# Side-chain changes at the interface of a minibinder with ribonuclease VapC

The target was ribonuclease VapC from Verrucomicrobiota.

Target sequence: MPAFLLDTNVLSEIRKGPSRAQPEVWQWWLAMKDQPLFLSVMTLGEIRKGIDRIASRDQPQALLLERWLEEVKESFKAQLIDITPAIAERWGRLQAIRVLPEVDALLASTALHHDLTLVTRNEVDFDGLGVRVLNPFLKG

Starting sequence of the 89-residue minibinder: MTIAGLIKAIAKLLELLPKAIKVYEKSKGNEKKAFQAKAQVFQLIFRLNFAIKVLIAKLNGGDDDDDDDSFLILFWLMDEEEYRRRRRR

Predicted starting complex, target first:
Amino acid sequence: MPAFLLDTNVLSEIRKGPSRAQPEVWQWWLAMKDQPLFLSVMTLGEIRKGIDRIASRDQPQALLLERWLEEVKESFKAQLIDITPAIAERWGRLQAIRVLPEVDALLASTALHHDLTLVTRNEVDFDGLGVRVLNPFLKG
Amino acid sequence: MTIAGLIKAIAKLLELLPKAIKVYEKSKGNEKKAFQAKAQVFQLIFRLNFAIKVLIAKLNGGDDDDDDDSFLILFWLMDEEEYRRRRRR
Repeated sequence: MPAFLLDTNVLSEIRKGPSRAQPEVWQWWLAMKDQPLFLSVMTLGEIRKGIDRIASRDQPQALLLERWLEEVKESFKAQLIDITPAIAERWGRLQAIRVLPEVDALLASTALHHDLTLVTRNEVDFDGLGVRVLNPFLKG
Repeated sequence: MTIAGLIKAIAKLLELLPKAIKVYEKSKGNEKKAFQAKAQVFQLIFRLNFAIKVLIAKLNGGDDDDDDDSFLILFWLMDEEEYRRRRRR
């Protein structure tokens, strides 16, 4: 039974809705949404960072994103994965052998620890790390 | 999202929930599998409770307007038939 870890880009694309999201991503979502799905707590952090970076320049959009963040927290409550000591140690080992942005390395480490398939737009960044990766943005 | 679509979503969730509970019951003794299975059971319970709330709201208010569907409705409750209906508009 496949279980998935969604990155922030995938979640953001699905948020655009059925009319605006890339059809391949939306169709993937419709096919897979009944499988076990997870988010890292780092995705909440990335959404919060995005909100706070635009708050002074576009308060109406920041308020919409605030509402979205609360909906994500509410609906993924049992499926938010913390950065545990075991995941942090795996992250350290991975960073010693491969240069990745810190959040990407935490996502890979989370997926490896919990035996999840990482769903991301940047699948090639994870080549050779032993993590299963799926890019729903690709046609076919 | 239509009332018919919501009823279909609820029926699907009621089919999935017992299967997820069986997976959880079989997963005891395997910490990683139990974690995933428990999370799935609670997620399906969340979706079911949410879908019922949306249905009650639509029956009380009579609003079938797609334009105001929340992220939660679109993300958790939409199916392929509803997606195709919206794309034709």

No binding measurements entered this work, and every structure and effect described here was predicted.

## Helix 3 and the flanking contacts

The first mutant changed L to Y at position 16 and F to M at position 75. In the binder's helix 1, L16 lay against target D34, while F75, in helix 3, sat among target L11, I14, W29 and F76. Binding was expected to be on par with that of the parent sequence, the best design so far, which was retained. Y16 still met D34, and M75 kept all those neighbours except L11, suggesting that a flexible nonpolar chain could stand in for the ring.

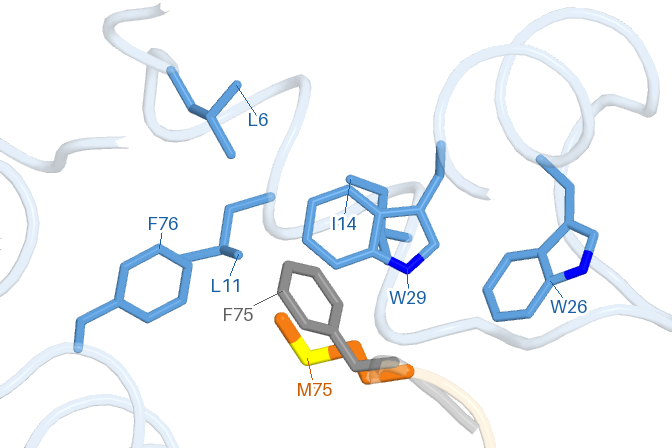
F to M at position 75 near target L11, I14, W29 and F76, with the old side chain gray, the new one orange and target residues blue. Here and below, any dashes link polar atoms that lie close in one sampled model; the discussion ignores those that don't recur across predictions.

Y to N at position 83 removed a helix 4 ring that touched target P18, W26, Q27 and L30. This mutant was predicted to engage the target about as tightly as the parent sequence. N83 hydrogen-bonded to W26 and stayed against L30, which may have offset the lost packing.

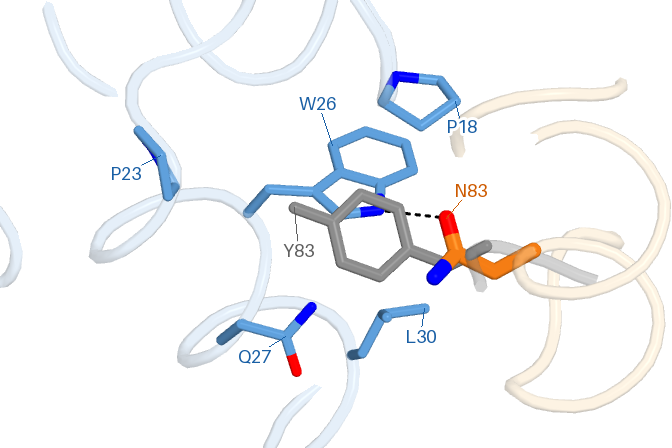
Y to N at position 83, with target P18, W26, Q27 and L30.

K to R at position 12 altered a helix 1 residue that only grazed target D34. Predicted affinity held steady. R12 formed a salt bridge with D34, but such pairs often gain little where water competes for both charges.

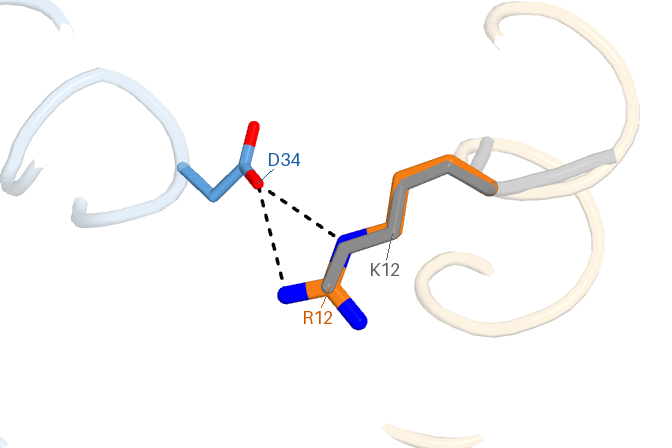
K to R at position 12, beside target D34.

The next mutant combined F to Y at position 75, in the nonpolar pocket around target I14 and W29, with Y to K at position 83, over target W26 and L30. The pair was very harmful to predicted binding. Y75 left target L11, I14 and F76 for R15, G17, P18 and W26, while K83 lost target P18 and Q27. The pocket may have been unable to accommodate a hydroxyl, although neither change was tested alone.

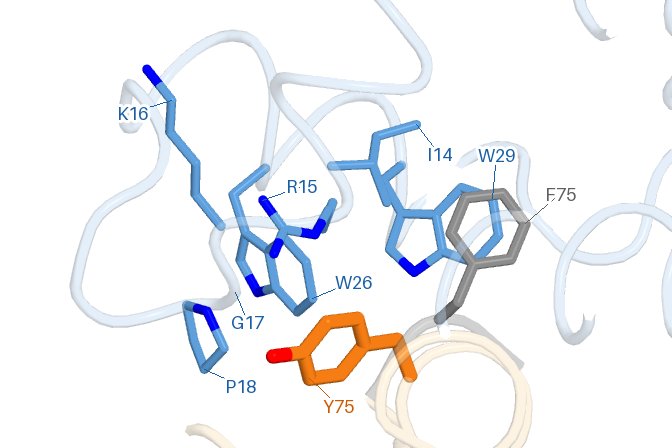
F to Y at position 75, with target I14, R15, P18, W26 and W29.

E to K at position 15 was paired with F to W at position 71. Binder E15 had no lasting target contact, whereas F71, in helix 3, rested against target R15, W68, E71 and V72. Binding was expected to be stronger, and this mutant became the parent sequence. W71 kept those partners and added a hydrogen bond to target E71, while K15 remained without a steady contact. The larger ring, with its hydrogen-bond donor, was the likelier cause, but the two changes were not separated.

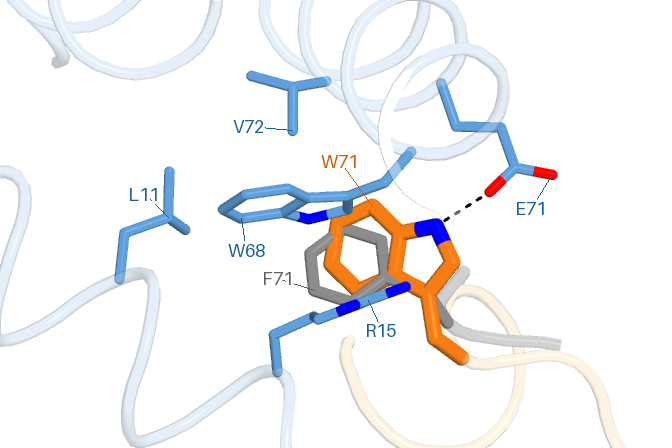
F to W at position 71, among target R15, W68, E71 and V72.

Within helix 3, L to R at position 72, which touched target E71, accompanied F to T at position 75 in the pocket. The binder was predicted to hold the target less tightly than the parent sequence did. R72 formed salt bridges with target E71 and E74, but T75 retained only target W29, and binder W71 lost its hydrogen bond. An underfilled pocket plausibly outweighed the new charge pairs.

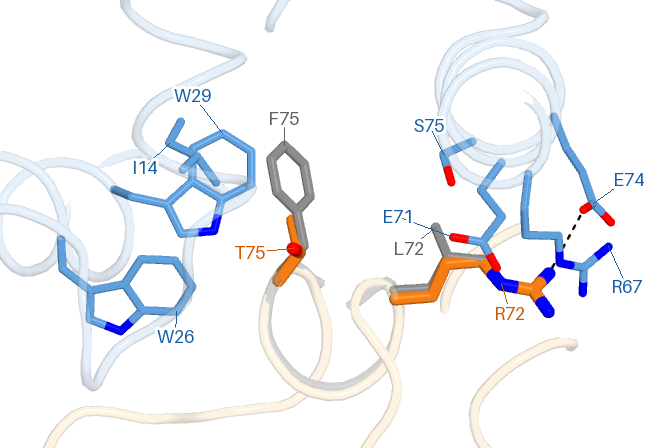
F to T at position 75 and L to R at position 72, with target I14, W29, E71 and E74.

## Helix 2 and the helix 3 pocket

F to Y at position 35 added a hydroxyl to a helix 2 ring lying against target F38, I81 and H114. Computed affinity fell sharply. The mutant could not be placed reliably on the target, so its contacts were unknown, but this largely nonpolar site may have offered the hydroxyl neither room nor a partner.

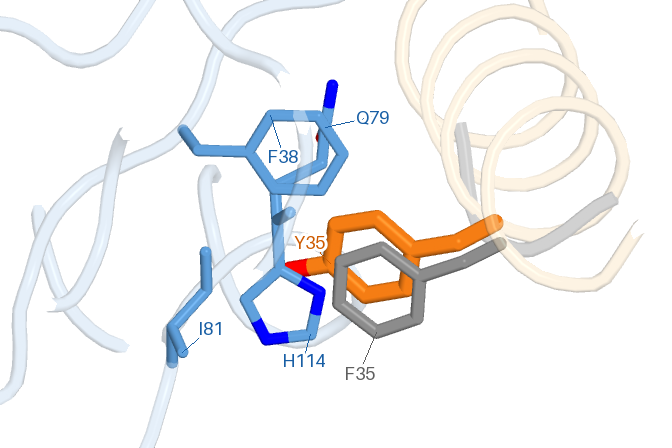
F to Y at position 35, laid onto the parent's pose beside target F38, I81 and H114.

Q to M at position 40 replaced a helix 2 amide that hydrogen-bonded to the backbone of target D34 and touched Q35 and P36. The change was inconsequential for predicted binding. M40 lay against all three loop residues, so nonpolar contact apparently made up for the hydrogen bond.

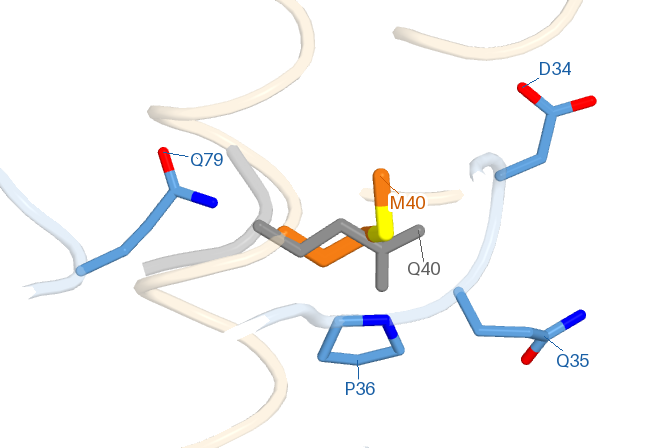
Q to M at position 40, with target D34, Q35 and P36.

F to N at position 75 put a small amide where the ring had met target L11, I14, W29 and F76. Binding was expected to be far weaker than that of the parent sequence. N75 hydrogen-bonded to the backbone of target I14 and touched W26, but the original packing was gone. Its backbone bond to target W29 survived, which pointed to the loss of nonpolar filling as the cause.

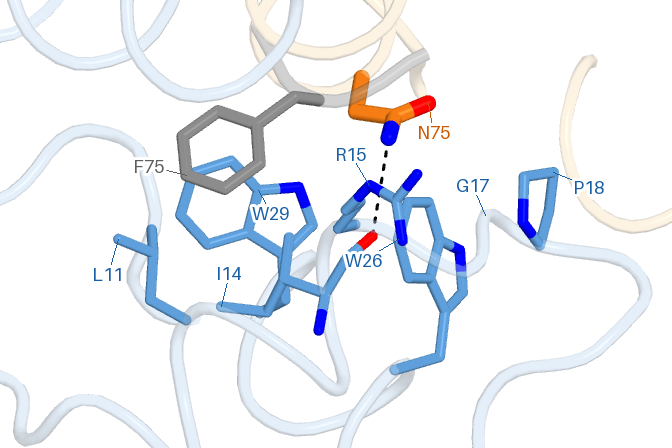
F to N at position 75, with target L11, I14, W26 and W29.

Another mutant carried Q to K at position 43, against target Q79, and L to M at position 72, against target E71. It was modelled as binding about as tightly as the parent sequence. Both contacts persisted, with K43 also bonding to the backbone of target K33 and Q35, and M72 reaching target S75. Binder Q36 and R47 lost hydrogen bonds to the target backbone, perhaps cancelling these gains.

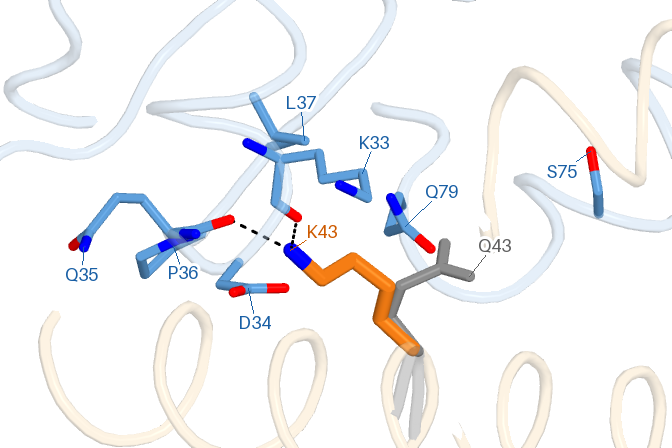
Q to K at position 43, with target K33, Q35 and Q79.

L to R at position 16 was combined with R to Q at position 47. Binder L16 had touched target D34, while R47 had formed a salt bridge with it and bonded to the backbone of target K33, close to that lysine's positive charge. Predicted affinity was essentially unchanged. Q47 made no lasting contact, but R16 took up a salt bridge and a backbone hydrogen bond with D34, so one arginine seemed to replace the other.

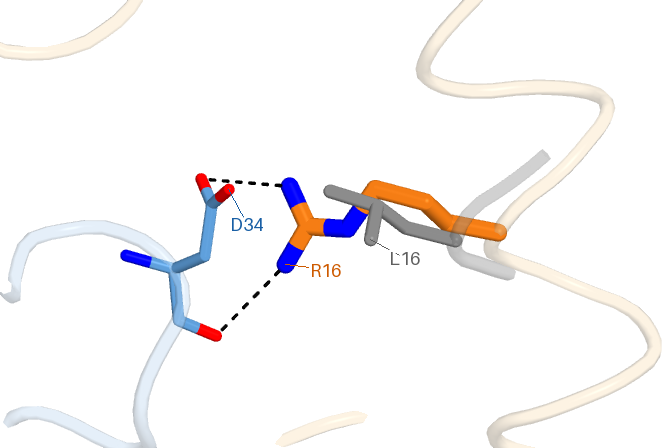
L to R at position 16, beside target D34.

F to N at position 35 and Y to R at position 83 replaced two rings, the first against target F38, I81 and H114 and the second against target P18, W26, Q27 and L30. Together they were severely detrimental to computed binding, and no dependable complex emerged. The earlier sensitivity of position 35 made it the likelier cause, though R83 could have contributed.

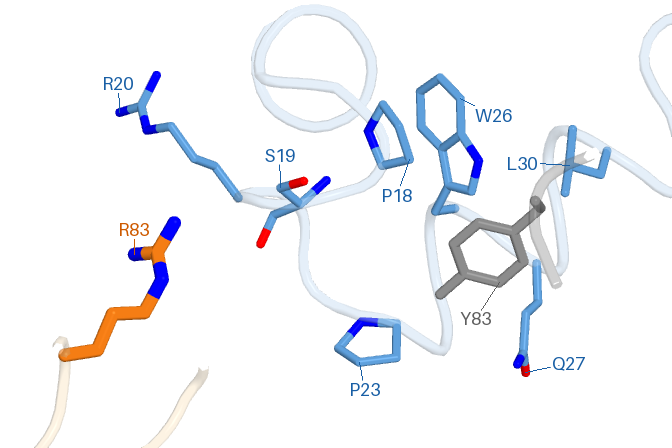
Y to R at position 83, laid onto the parent's pose near target P18, W26, Q27 and L30.

L to Y at position 72, beside target E71, came with E to D at position 80, a helix 4 residue that only brushed target L30. Weaker binding than that of the parent sequence was expected. Y72 still lay against E71 and D80 remained marginal, so the contacts did not clearly explain the decline.

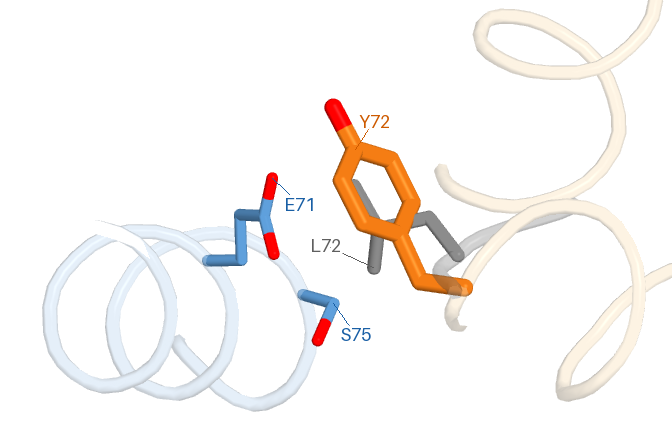
L to Y at position 72, with target E71 and S75.

Q to N at position 40 shortened the amide that reached the backbone of target D34, while F to H at position 75 altered the ring beside target I14 and W29. This mutant was predicted to engage far less tightly than the parent sequence, and its placement was uncertain. A polar ring in the nonpolar pocket was a plausible cause, but the shorter amide could not be excluded.

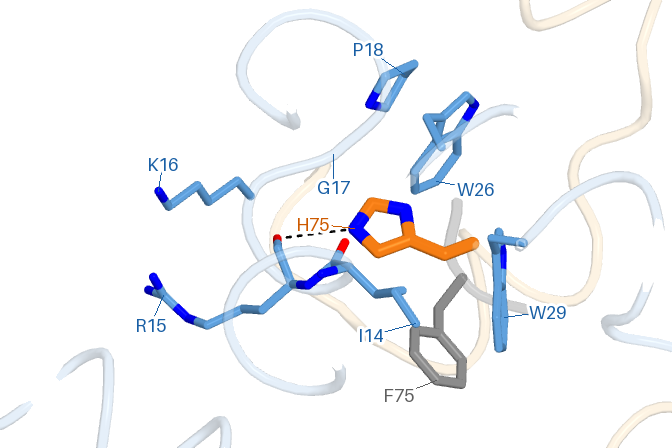
F to H at position 75, with target I14, P18, W26 and W29.

## The target loop from D34 to F38 and the pocket at W29

L to Y at position 16 was next combined with Q to D at position 40. Both original residues contacted target D34, and Q40 also touched target Q35 and P36. Predicted affinity dropped steeply, with no reliable bound arrangement. Because Y16 had been tolerated in the first mutant, repulsion between binder D40 and target D34 was the more likely explanation.

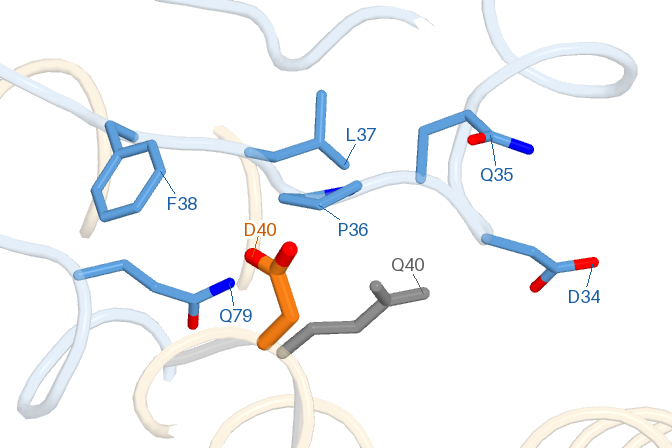
Q to D at position 40, laid onto the parent's pose near target D34, Q35 and P36.

A to D at position 39 replaced a helix 2 methyl group that rested on target F38. The change was highly damaging to predicted binding, and the binder's position on the target could not be established. A larger, charged group pressed against that ring would probably have been both crowded and deprived of water.

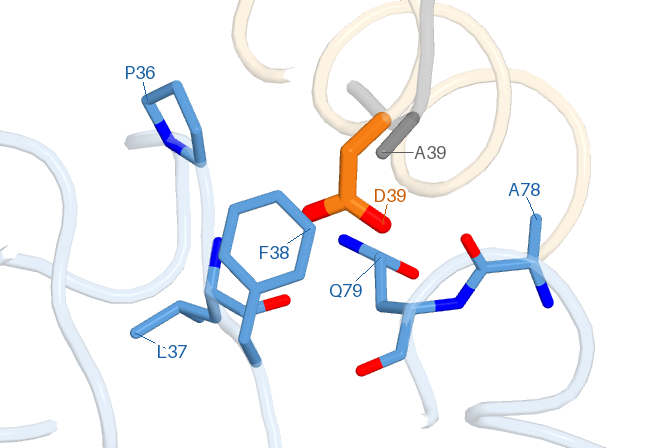
A to D at position 39, laid onto the parent's pose near target P36, F38 and Q79.

Q to L at position 40 again removed the amide that bonded to the backbone of target D34 and touched Q35 and P36. Binding was expected to be stronger, and the mutant became the parent sequence, with K15 and W71 retained. L40 lay against Q35 and P36 without the hydrogen bond. Since methionine had been neutral, nonpolar character alone seemed insufficient; the branched, less flexible leucine may have fitted the proline better.

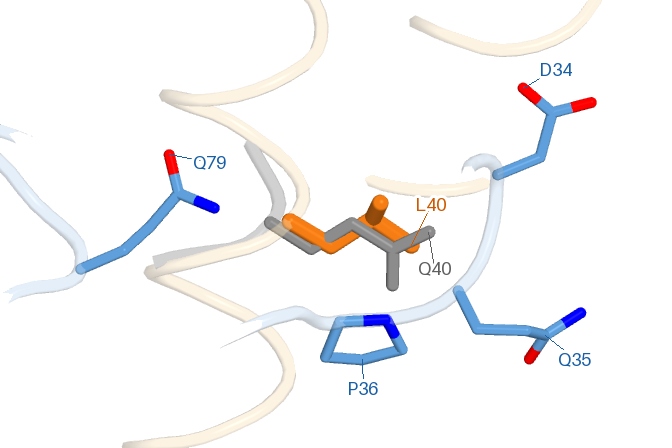
Q to L at position 40, with target D34, Q35 and P36.

F to K at position 35 exchanged the ring against target F38, I81 and H114 for a flexible, charged chain. The binder was predicted to hold the target far less tightly than the parent sequence did, and no trustworthy complex was obtained. As with tyrosine and asparagine, a polar group appeared ill suited to this patch.

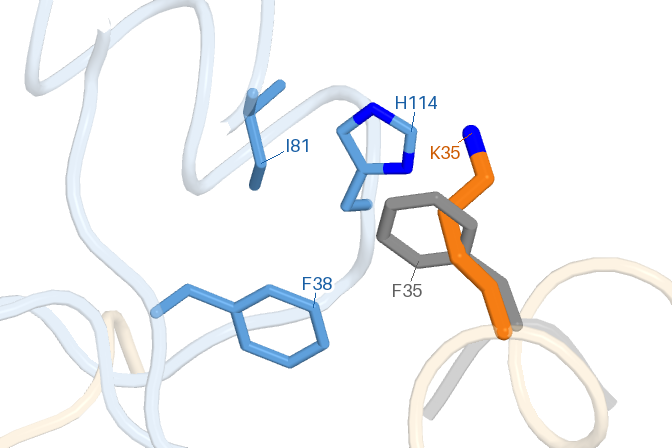
F to K at position 35, laid onto the parent's pose beside target F38, I81 and H114.

F to I at position 75 substituted a branched aliphatic chain for the ring among target L11, I14, W29 and F76. Predicted affinity rose, and the change was carried forward. I75 touched target I14, W26 and W29 and kept the backbone bond to W29, while binder W71 gained hydrogen bonds to the backbone of target I14 and R15. The compact side chain may have let helix 3 settle more favorably while keeping the pocket nonpolar.

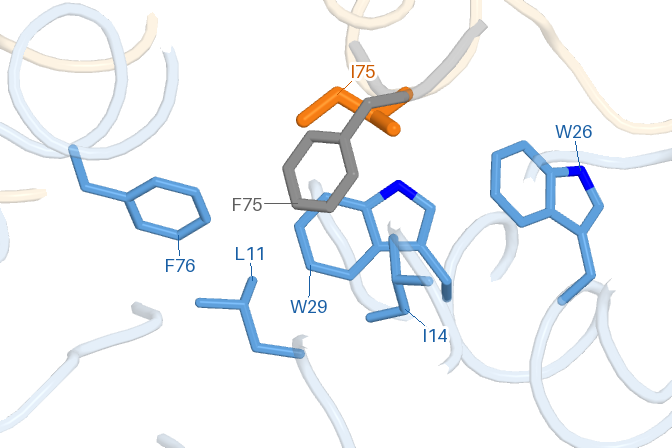
F to I at position 75, with target L11, I14, W26, W29 and F76.

## The interface as a whole

The best design carried E to K at position 15, Q to L at position 40, F to W at position 71 and F to I at position 75. Its interface was modelled with confidence, and its predicted binding was far stronger than that of the starting design.

Final sequence: MTIAGLIKAIAKLLKLLPKAIKVYEKSKGNEKKAFQAKALVFQLIFRLNFAIKVLIAKLNGGDDDDDDDSWLILIWLMDEEEYRRRRRR

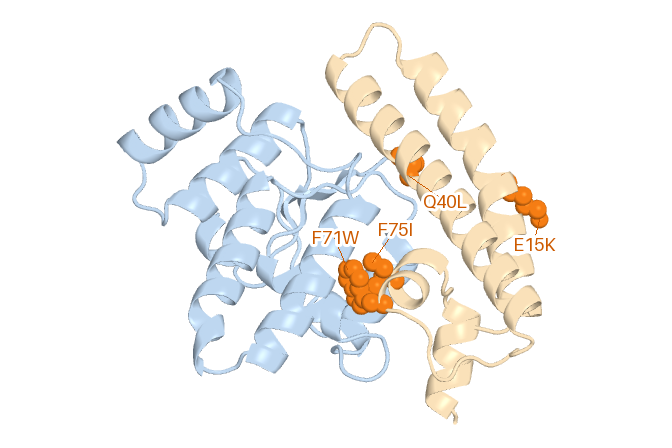
The final complex, with the target pale blue, the binder pale orange and the side chains that differ from the start as orange spheres.

The predictions favored a binder anchored through two largely nonpolar surfaces. On helix 2, they favored phenylalanine at position 35 and a small alanine at 39 against target F38, with leucine at 40 against target P36. On helix 3, they favored isoleucine at 75 beside target I14 and W29, and tryptophan at 71 against target R15 and W68, although the tryptophan was only introduced together with K15. Binder Q36, F46, W76 and M78 also lined the interface, but were never varied.

Positions 12, 16, 43, 47 and 83 each tolerated at least one change, and no mutant that added a salt bridge through its new side chains improved predicted binding. The predictions argued most strongly against polar or charged groups at positions 35 and 75, even a single added hydroxyl at 35, and against aspartate at 39 and probably at 40. At these anchoring positions, they favored a well-fitted nonpolar side chain over one offering a hydrogen bond or a charge.